# Side-chain substitutions in a minibinder for Ycf34

The target was Ycf34 from Prochlorococcus.

Target sequence: MCICINCKWVDRCKTYHDVEKNHKVEHLTSYPDVNAKNPLIHVSLVEEKNGNVSIEWDVRSCSSFYEEIGRWSKIKPGIQVPA

Starting binder sequence: SLKYLKGMSLKEMARAIKDAVQAVADAGDEEAAEELLEDLEELLEDLQNDPNADPRKIKLVKDFIETMKMIREIARRDKHQ

All structures and binding outcomes here were computed predictions, untested by experiment.

## The contacts around target I41

Trial 1 made A25R in the binder's helix 2, where alanine had only grazed target I41. In the model, the substitution appeared to leave the binder worse at binding, so the starting design remained the incumbent, the best so far. The arginine merely brushed target P39 and I41, while binder I71 replaced I74 against I41. A long, charged side chain probably suited this nonpolar patch poorly.

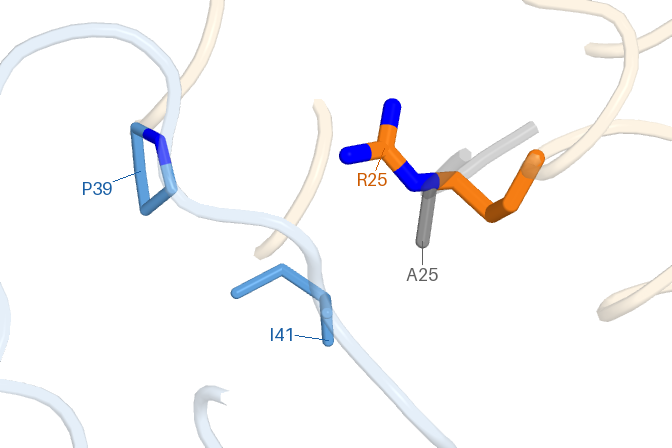
A25R beside target P39 and I41, with the old side chain gray, the new one orange and target residues blue. Dashes in these pictures mark polar contacts in a single prediction; some don't hold up in repeat predictions, and the text doesn't count them.

Trial 2 combined K6I, D26E, I71L and D78Q. Binder K6 and I71 had lacked steady contacts, D26 had skimmed target L40 and I41, and D78 had engaged target K37 and the N38 backbone. The result was predicted to bind about as tightly as the incumbent and was set aside. E26 packed against target L40, L71 met target I41, and Q78 added a hydrogen bond to the target's A36 backbone, all without evident net benefit.

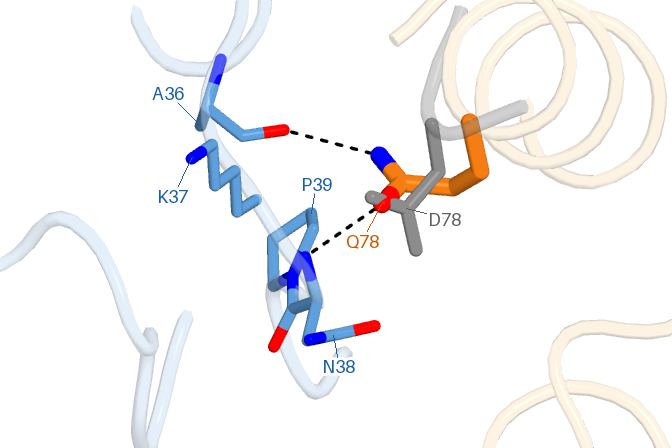
D78Q beside target A36, K37, N38 and P39.

## Helix 4 against target W57 and I55

Trial 3 made M70Q, replacing a methionine that lay against target D18, K21 and W57. With glutamine present, the binder's hold was predicted to tighten, and this became the incumbent. Q70 still rested on target W57 but also hydrogen-bonded to it and to the D18 backbone, while binder R77 gained a hydrogen bond to target T15. The amide likely satisfied polar groups that methionine could only cover.

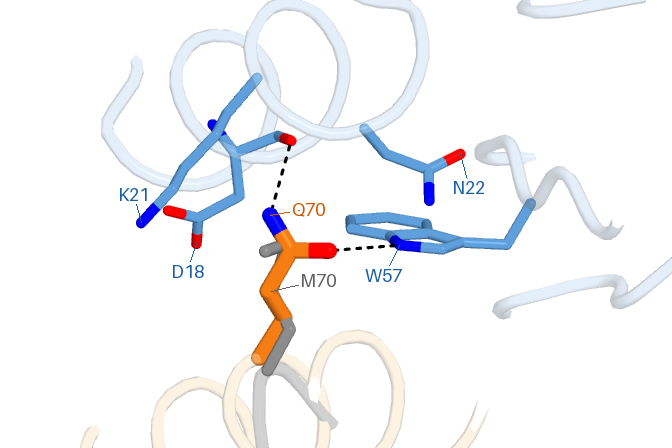
M70Q among target D18, K21, N22 and W57.

Trial 4 made F64M, where phenylalanine had leaned on target I55. With it applied, modelled binding strengthened, and the substitution was carried forward. Methionine kept that contact, and binder V21 now packed against target V43 and I55, although binder L60 and D63 drew back from I55. A slimmer, flexible side chain may have let helix 2 settle closer.

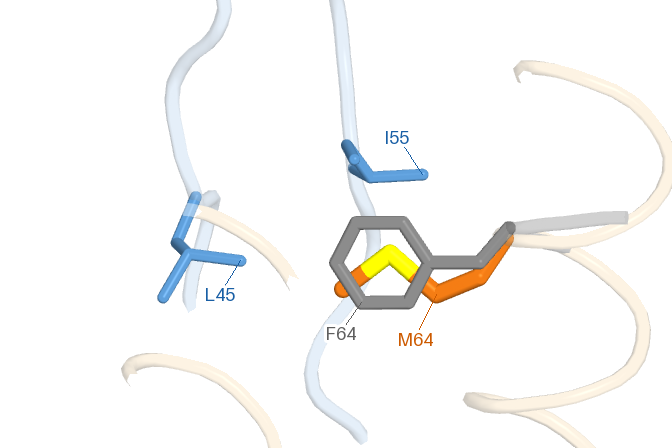
F64M near target L45 and I55.

## Both helices along the target's strands

Trial 5 combined K18M, K59N, L60P and I74P. On the target, the old residues had touched V43 and L45; N52; V53; and P39, I41 and W57, respectively. Predicted affinity was far lower than the incumbent's. M18 added target S44, but N59 lost its contact and both prolines made only glancing ones. Proline disrupts helical hydrogen bonding, so damage to helix 4 was plausible, though no substitution was isolated.

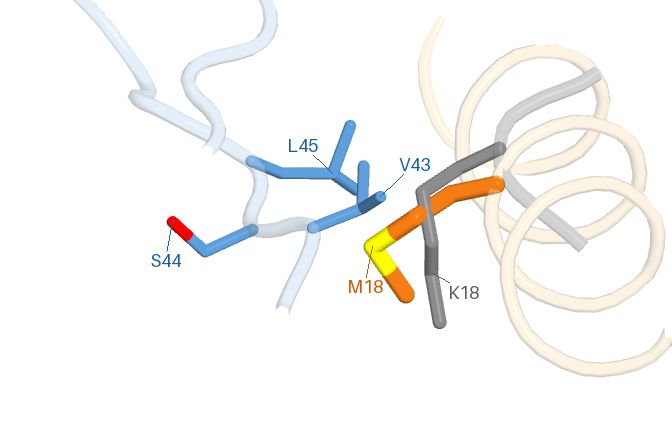
K18M beside target V43, S44 and L45.

Trial 6 made A14M at an alanine nestled against target L45 and V53. The computational screen predicted weaker binding. Methionine kept both partners, but binder V21, L60 and I74 lost packing on target I55, V53 and I41, respectively. The extra bulk probably wedged the surfaces apart.

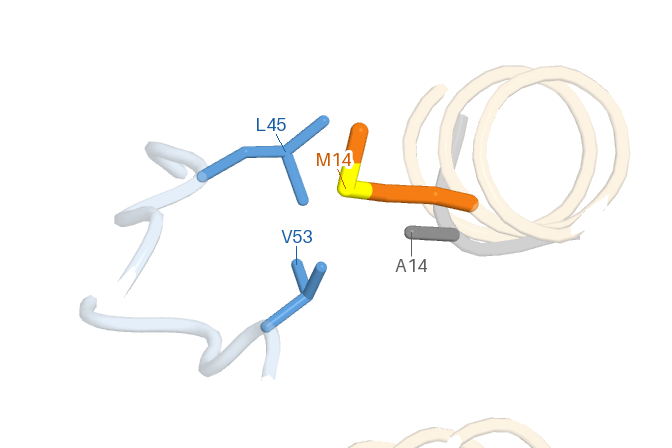
A14M beside target L45 and V53.

Trial 7 combined D26T, K59R, M64R and Q70M. Binder D26 had grazed target L40 and I41, K59 and M64 had touched target N52 and I55, and Q70 had bonded to target D18 and W57. In the model, the set appeared to leave binding far worse. T26 and R59 had no steady partners, and M70 lacked glutamine's hydrogen bonds. R64 bonded to the target's I55 backbone, but placing its charge among nonpolar residues may have been costly.

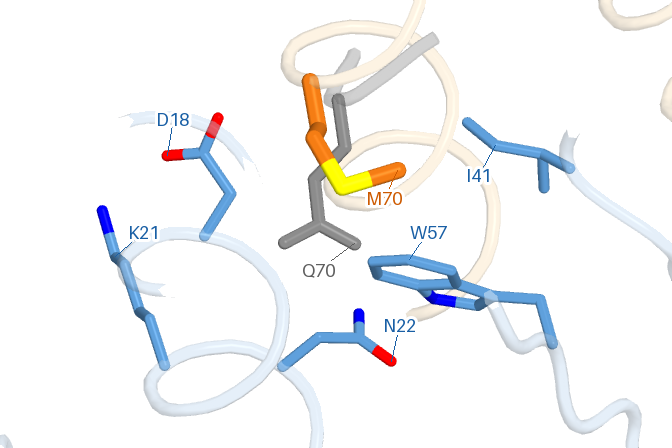
Q70M among target D18, K21, N22, I41 and W57.

Trial 8 combined K18F, T67W, Q70M and Q81Y. The old residues' target partners had been V43 and L45; I55; D18 and W57; and A36 and K37, respectively. The result was predicted to be a far looser binder than the incumbent. It could not be placed reliably on the target, so no contacts were available to explain the loss.

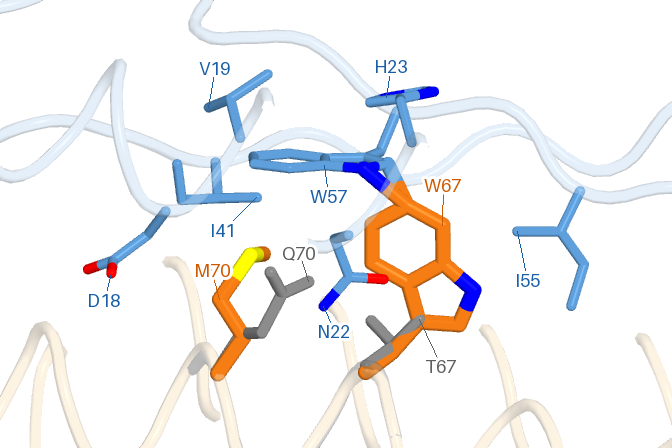
Q70M and T67W near target D18, N22, I41, I55 and W57.

Trial 9 made A14Y, again replacing the alanine against target L45 and V53. With tyrosine present, the hold was expected to loosen. Y14 bonded to the target's L45 backbone and reached I55, and helix 4 gained contacts, but binder V21 lost target V43 and I55 while binder K18 lost L45. As with methionine, a larger residue seemed to displace its neighbors.

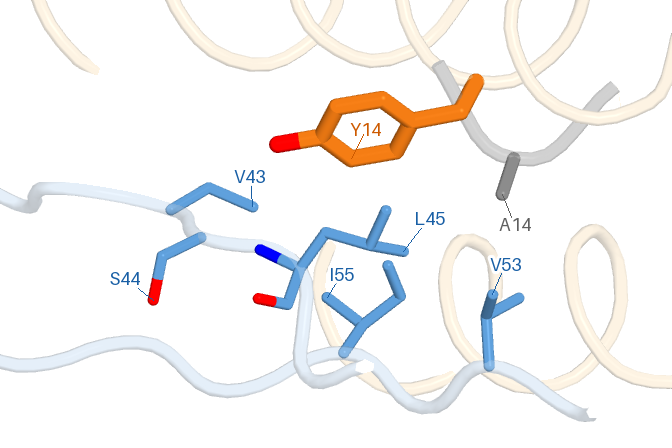
A14Y among target V43, S44, L45, V53 and I55.

Trial 10 combined A25L, R56P, K59R and D78I. Binder A25 and K59 had rested on target I41 and N52, while R56 had skimmed target G51 and N52, and D78 the target's A36–P39 stretch. With these applied, modelled binding weakened sharply. I78 packed against target P39, but L25 and P56 made only faint contacts, R59 had no steady one, and binder V21 lost its packing. Crowding at position 25 and a helical proline were both possible causes.

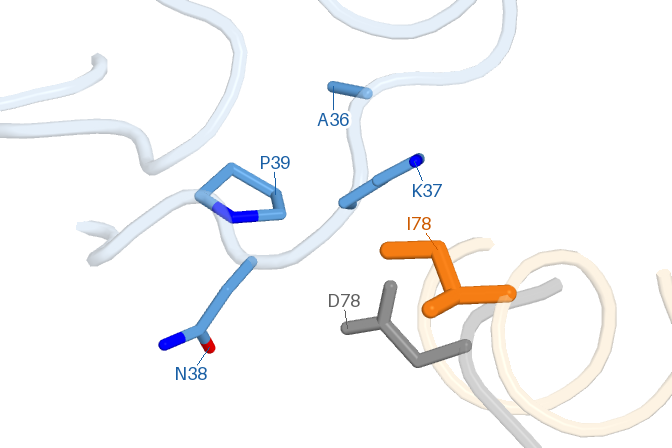
D78I beside target A36, K37, N38 and P39.

Trial 11 combined K18L, K59Q, T67L and D78H. The old residues had touched target V43 and L45; N52; I55; and, lightly, A36–P39, respectively. Computed affinity was far lower, leaving the trial 4 design as the incumbent. L18, L67 and H78 all gained contacts, yet Q59 left target N52, binder A14 lost target V53, and binder V21 lost target V43 and I55. Local gains apparently came at the expense of overall fit.

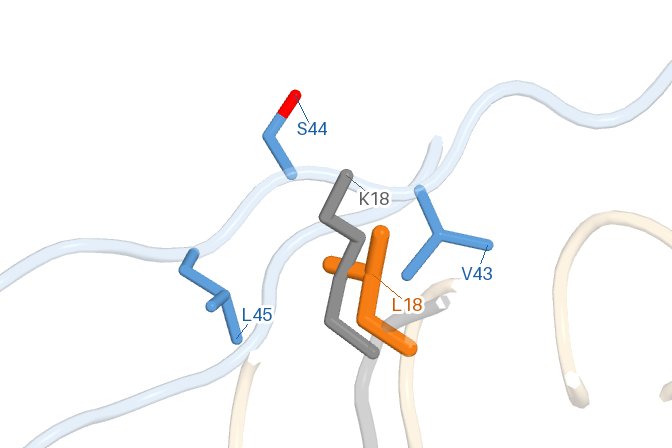
K18L beside target V43, S44 and L45.

## Helix 4 toward the target's N35–N38 loop

Trial 12 combined K69E, I71F, E73D and D78Q. Binder K69 and E73 had lacked steady partners, while I71 had grazed target I41 and D78 the target's A36–P39 stretch. The screen predicted stronger binding, and all four entered the incumbent. F71 packed against target I41, V43 and W57, and Q78 lay on target K37 and bonded to the A36 and N38 backbones. E69 and D73 stayed out of contact. The ring plausibly filled a nonpolar gap while the amide secured the loop, but neither was tested alone.

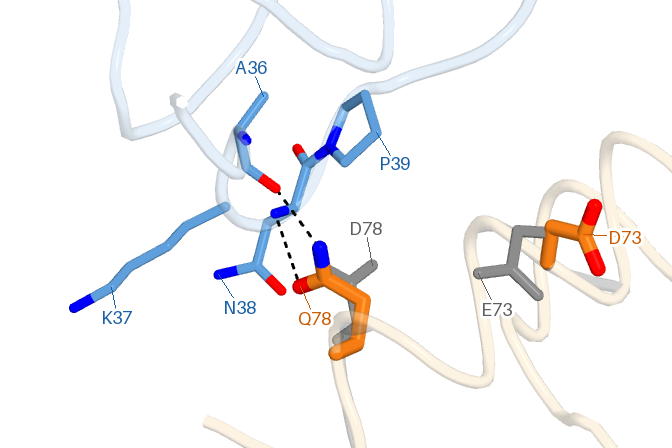
D78Q and E73D, with target A36, K37, N38 and P39.

Trial 13 combined D63E, M64F, T67V and Q78N. Binder D63 had brushed target V53–I55, M64 and T67 had met target I55, and Q78 had held the target's A36–N38 stretch. In the model, binding appeared roughly no better or worse, and the incumbent stayed. E63 bonded to the target's I55 backbone and V67 reached target W57, but N78 held only target N38 and binder V21 lost I55. Gains and losses may have cancelled.

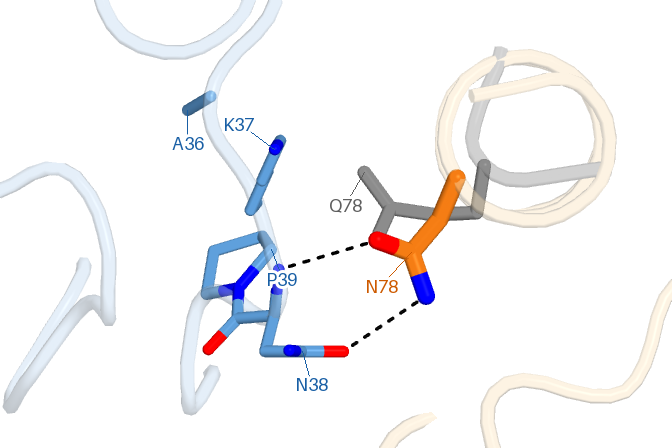
Q78N beside target A36, K37, N38 and P39.

Trial 14 made E69K, reverting a residue with no steady target contact. The result was predicted to bind about as tightly as the incumbent, which kept E69. Lysine found no partner either, suggesting that position 69 had contributed little in trial 12.

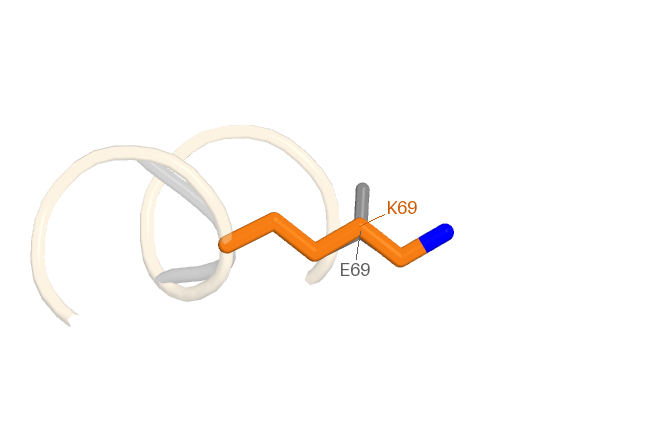
E69K, with no target residue near enough to draw.

Trial 15 combined M64A, E69K, Q70M and F71I. Binder E69 had been free, M64 had touched target I55, Q70 had bonded to target D18 and W57, and F71 had covered target I41, V43 and W57. With these substitutions present, the hold was predicted to loosen. A64 and I71 scarcely reached the target, and M70 packed without hydrogen bonds. Lost packing and lost bonds probably both mattered.

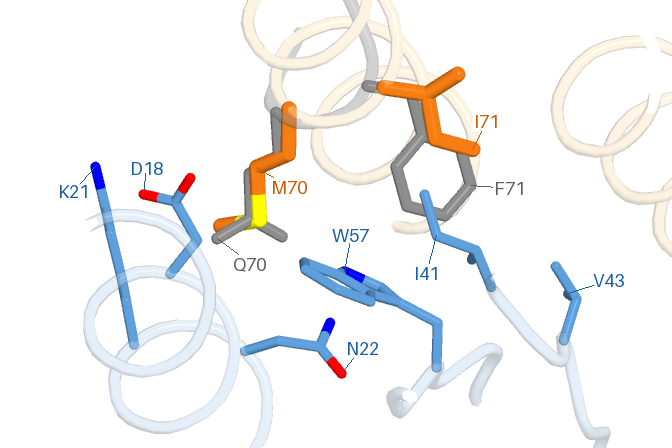
Q70M and F71I near target D18, K21, N22, I41, V43 and W57.

Trial 16 combined K59Q, D63Q, Q70R and R77P. Binder K59 had touched target N52, D63 had skimmed target V53–I55, and Q70 had bonded to target D18 and W57. Binder R77 had formed a salt bridge with D18 and met target K14 and N35. With the set applied, modelled binding weakened. Q63 gained a bond to the target's I55 backbone, but Q59 and P77 had no steady contacts, and R70 and the unchanged Q78 lacked the earlier hydrogen bonds. Proline may have distorted the helix end, though the causes could not be separated.

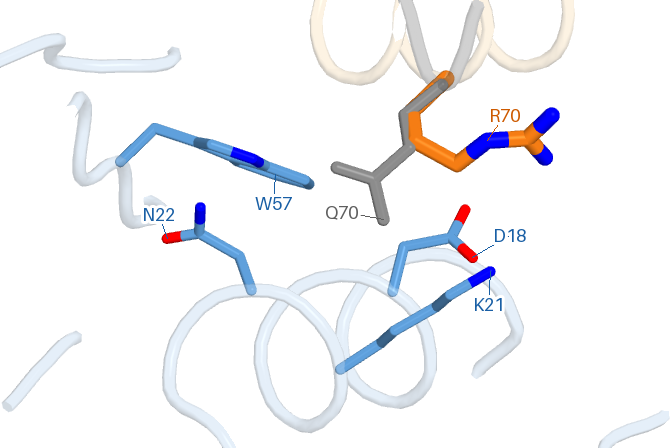
Q70R among target D18, K21, N22 and W57.

## The edges at target I41 and N52

Trial 17 made A25G, removing a methyl group that rested on target I41. Predicted affinity was about the same, and the incumbent kept alanine. Glycine only brushed I41, so that packing seemed dispensable.

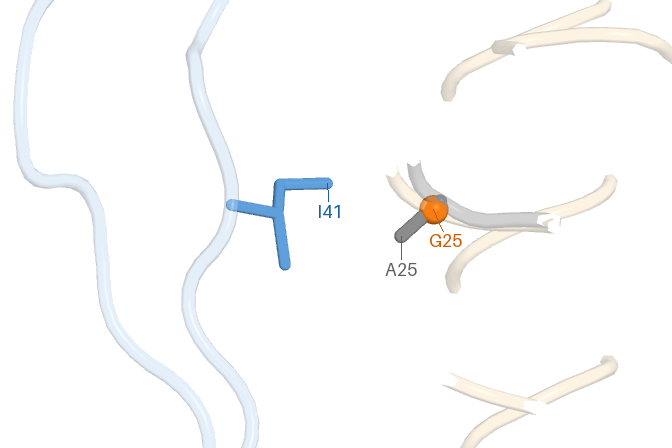
A25G beside target I41.

Trial 18 made K59Y, where lysine had lain against target N52. The screen predicted essentially unchanged binding, and lysine stayed. Tyrosine kept N52 and hydrogen-bonded to target E48, and binder D63 gained contacts. However, binder K11 lost its salt bridge with target E47 and binder A14 lost target V53, perhaps offsetting the gains.

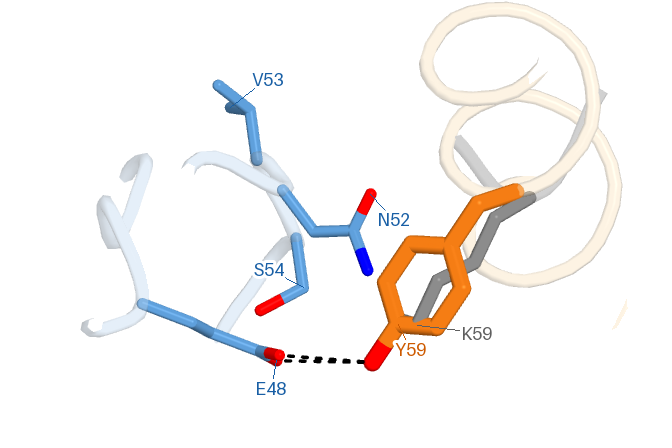
K59Y near target E48, N52, V53 and S54.

## The whole interface

The best design was that of trial 12, carrying F64M, K69E, M70Q, I71F, E73D and D78Q. It had a confidently modelled interface and was predicted to bind far better than the starting design.

Final binder sequence: SLKYLKGMSLKEMARAIKDAVQAVADAGDEEAAEELLEDLEELLEDLQNDPNADPRKIKLVKDMIETMEQFRDIARRQKHQ

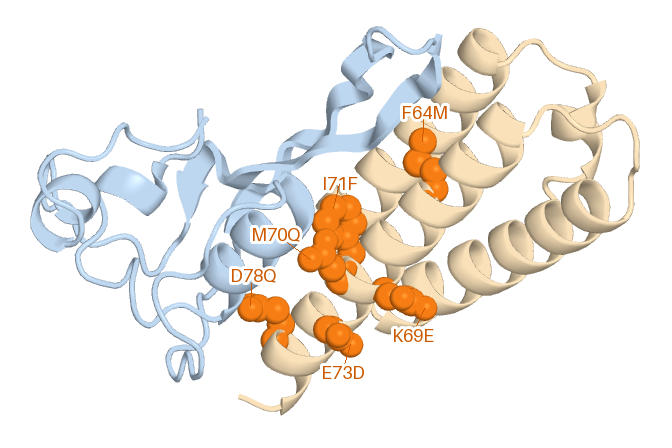
The final complex, with the target pale blue, the binder pale orange and side chains that differ from the start as orange spheres.

The predictions favored close nonpolar packing on the target's strands, across I41, V43, L45, V53, I55 and W57. Binder L10, A14, V21, L60, M64, T67, F71, I74 and the aliphatic stem of K18 supplied it. Position 14 did best with small alanine, and 25 with alanine or glycine. Flexible methionine was preferred at 64, and an aromatic ring at 71 belonged to the best combination.

Around that core, the predictions favored polar side chains with nearby partners, most clearly glutamine at binder position 70, bonding to target W57 and the D18 backbone. Binder Q22 and Q78 also bonded to target backbone, while K11 and R77 paired with target E47 and D18, although their separate contributions were untested.

The predictions argued against bulk at binder positions 14 and 25, and against combinations that put proline in helix 4 or gave up Q70. New contacts generally brought no predicted gain when existing packing, especially that of binder V21, was lost in exchange.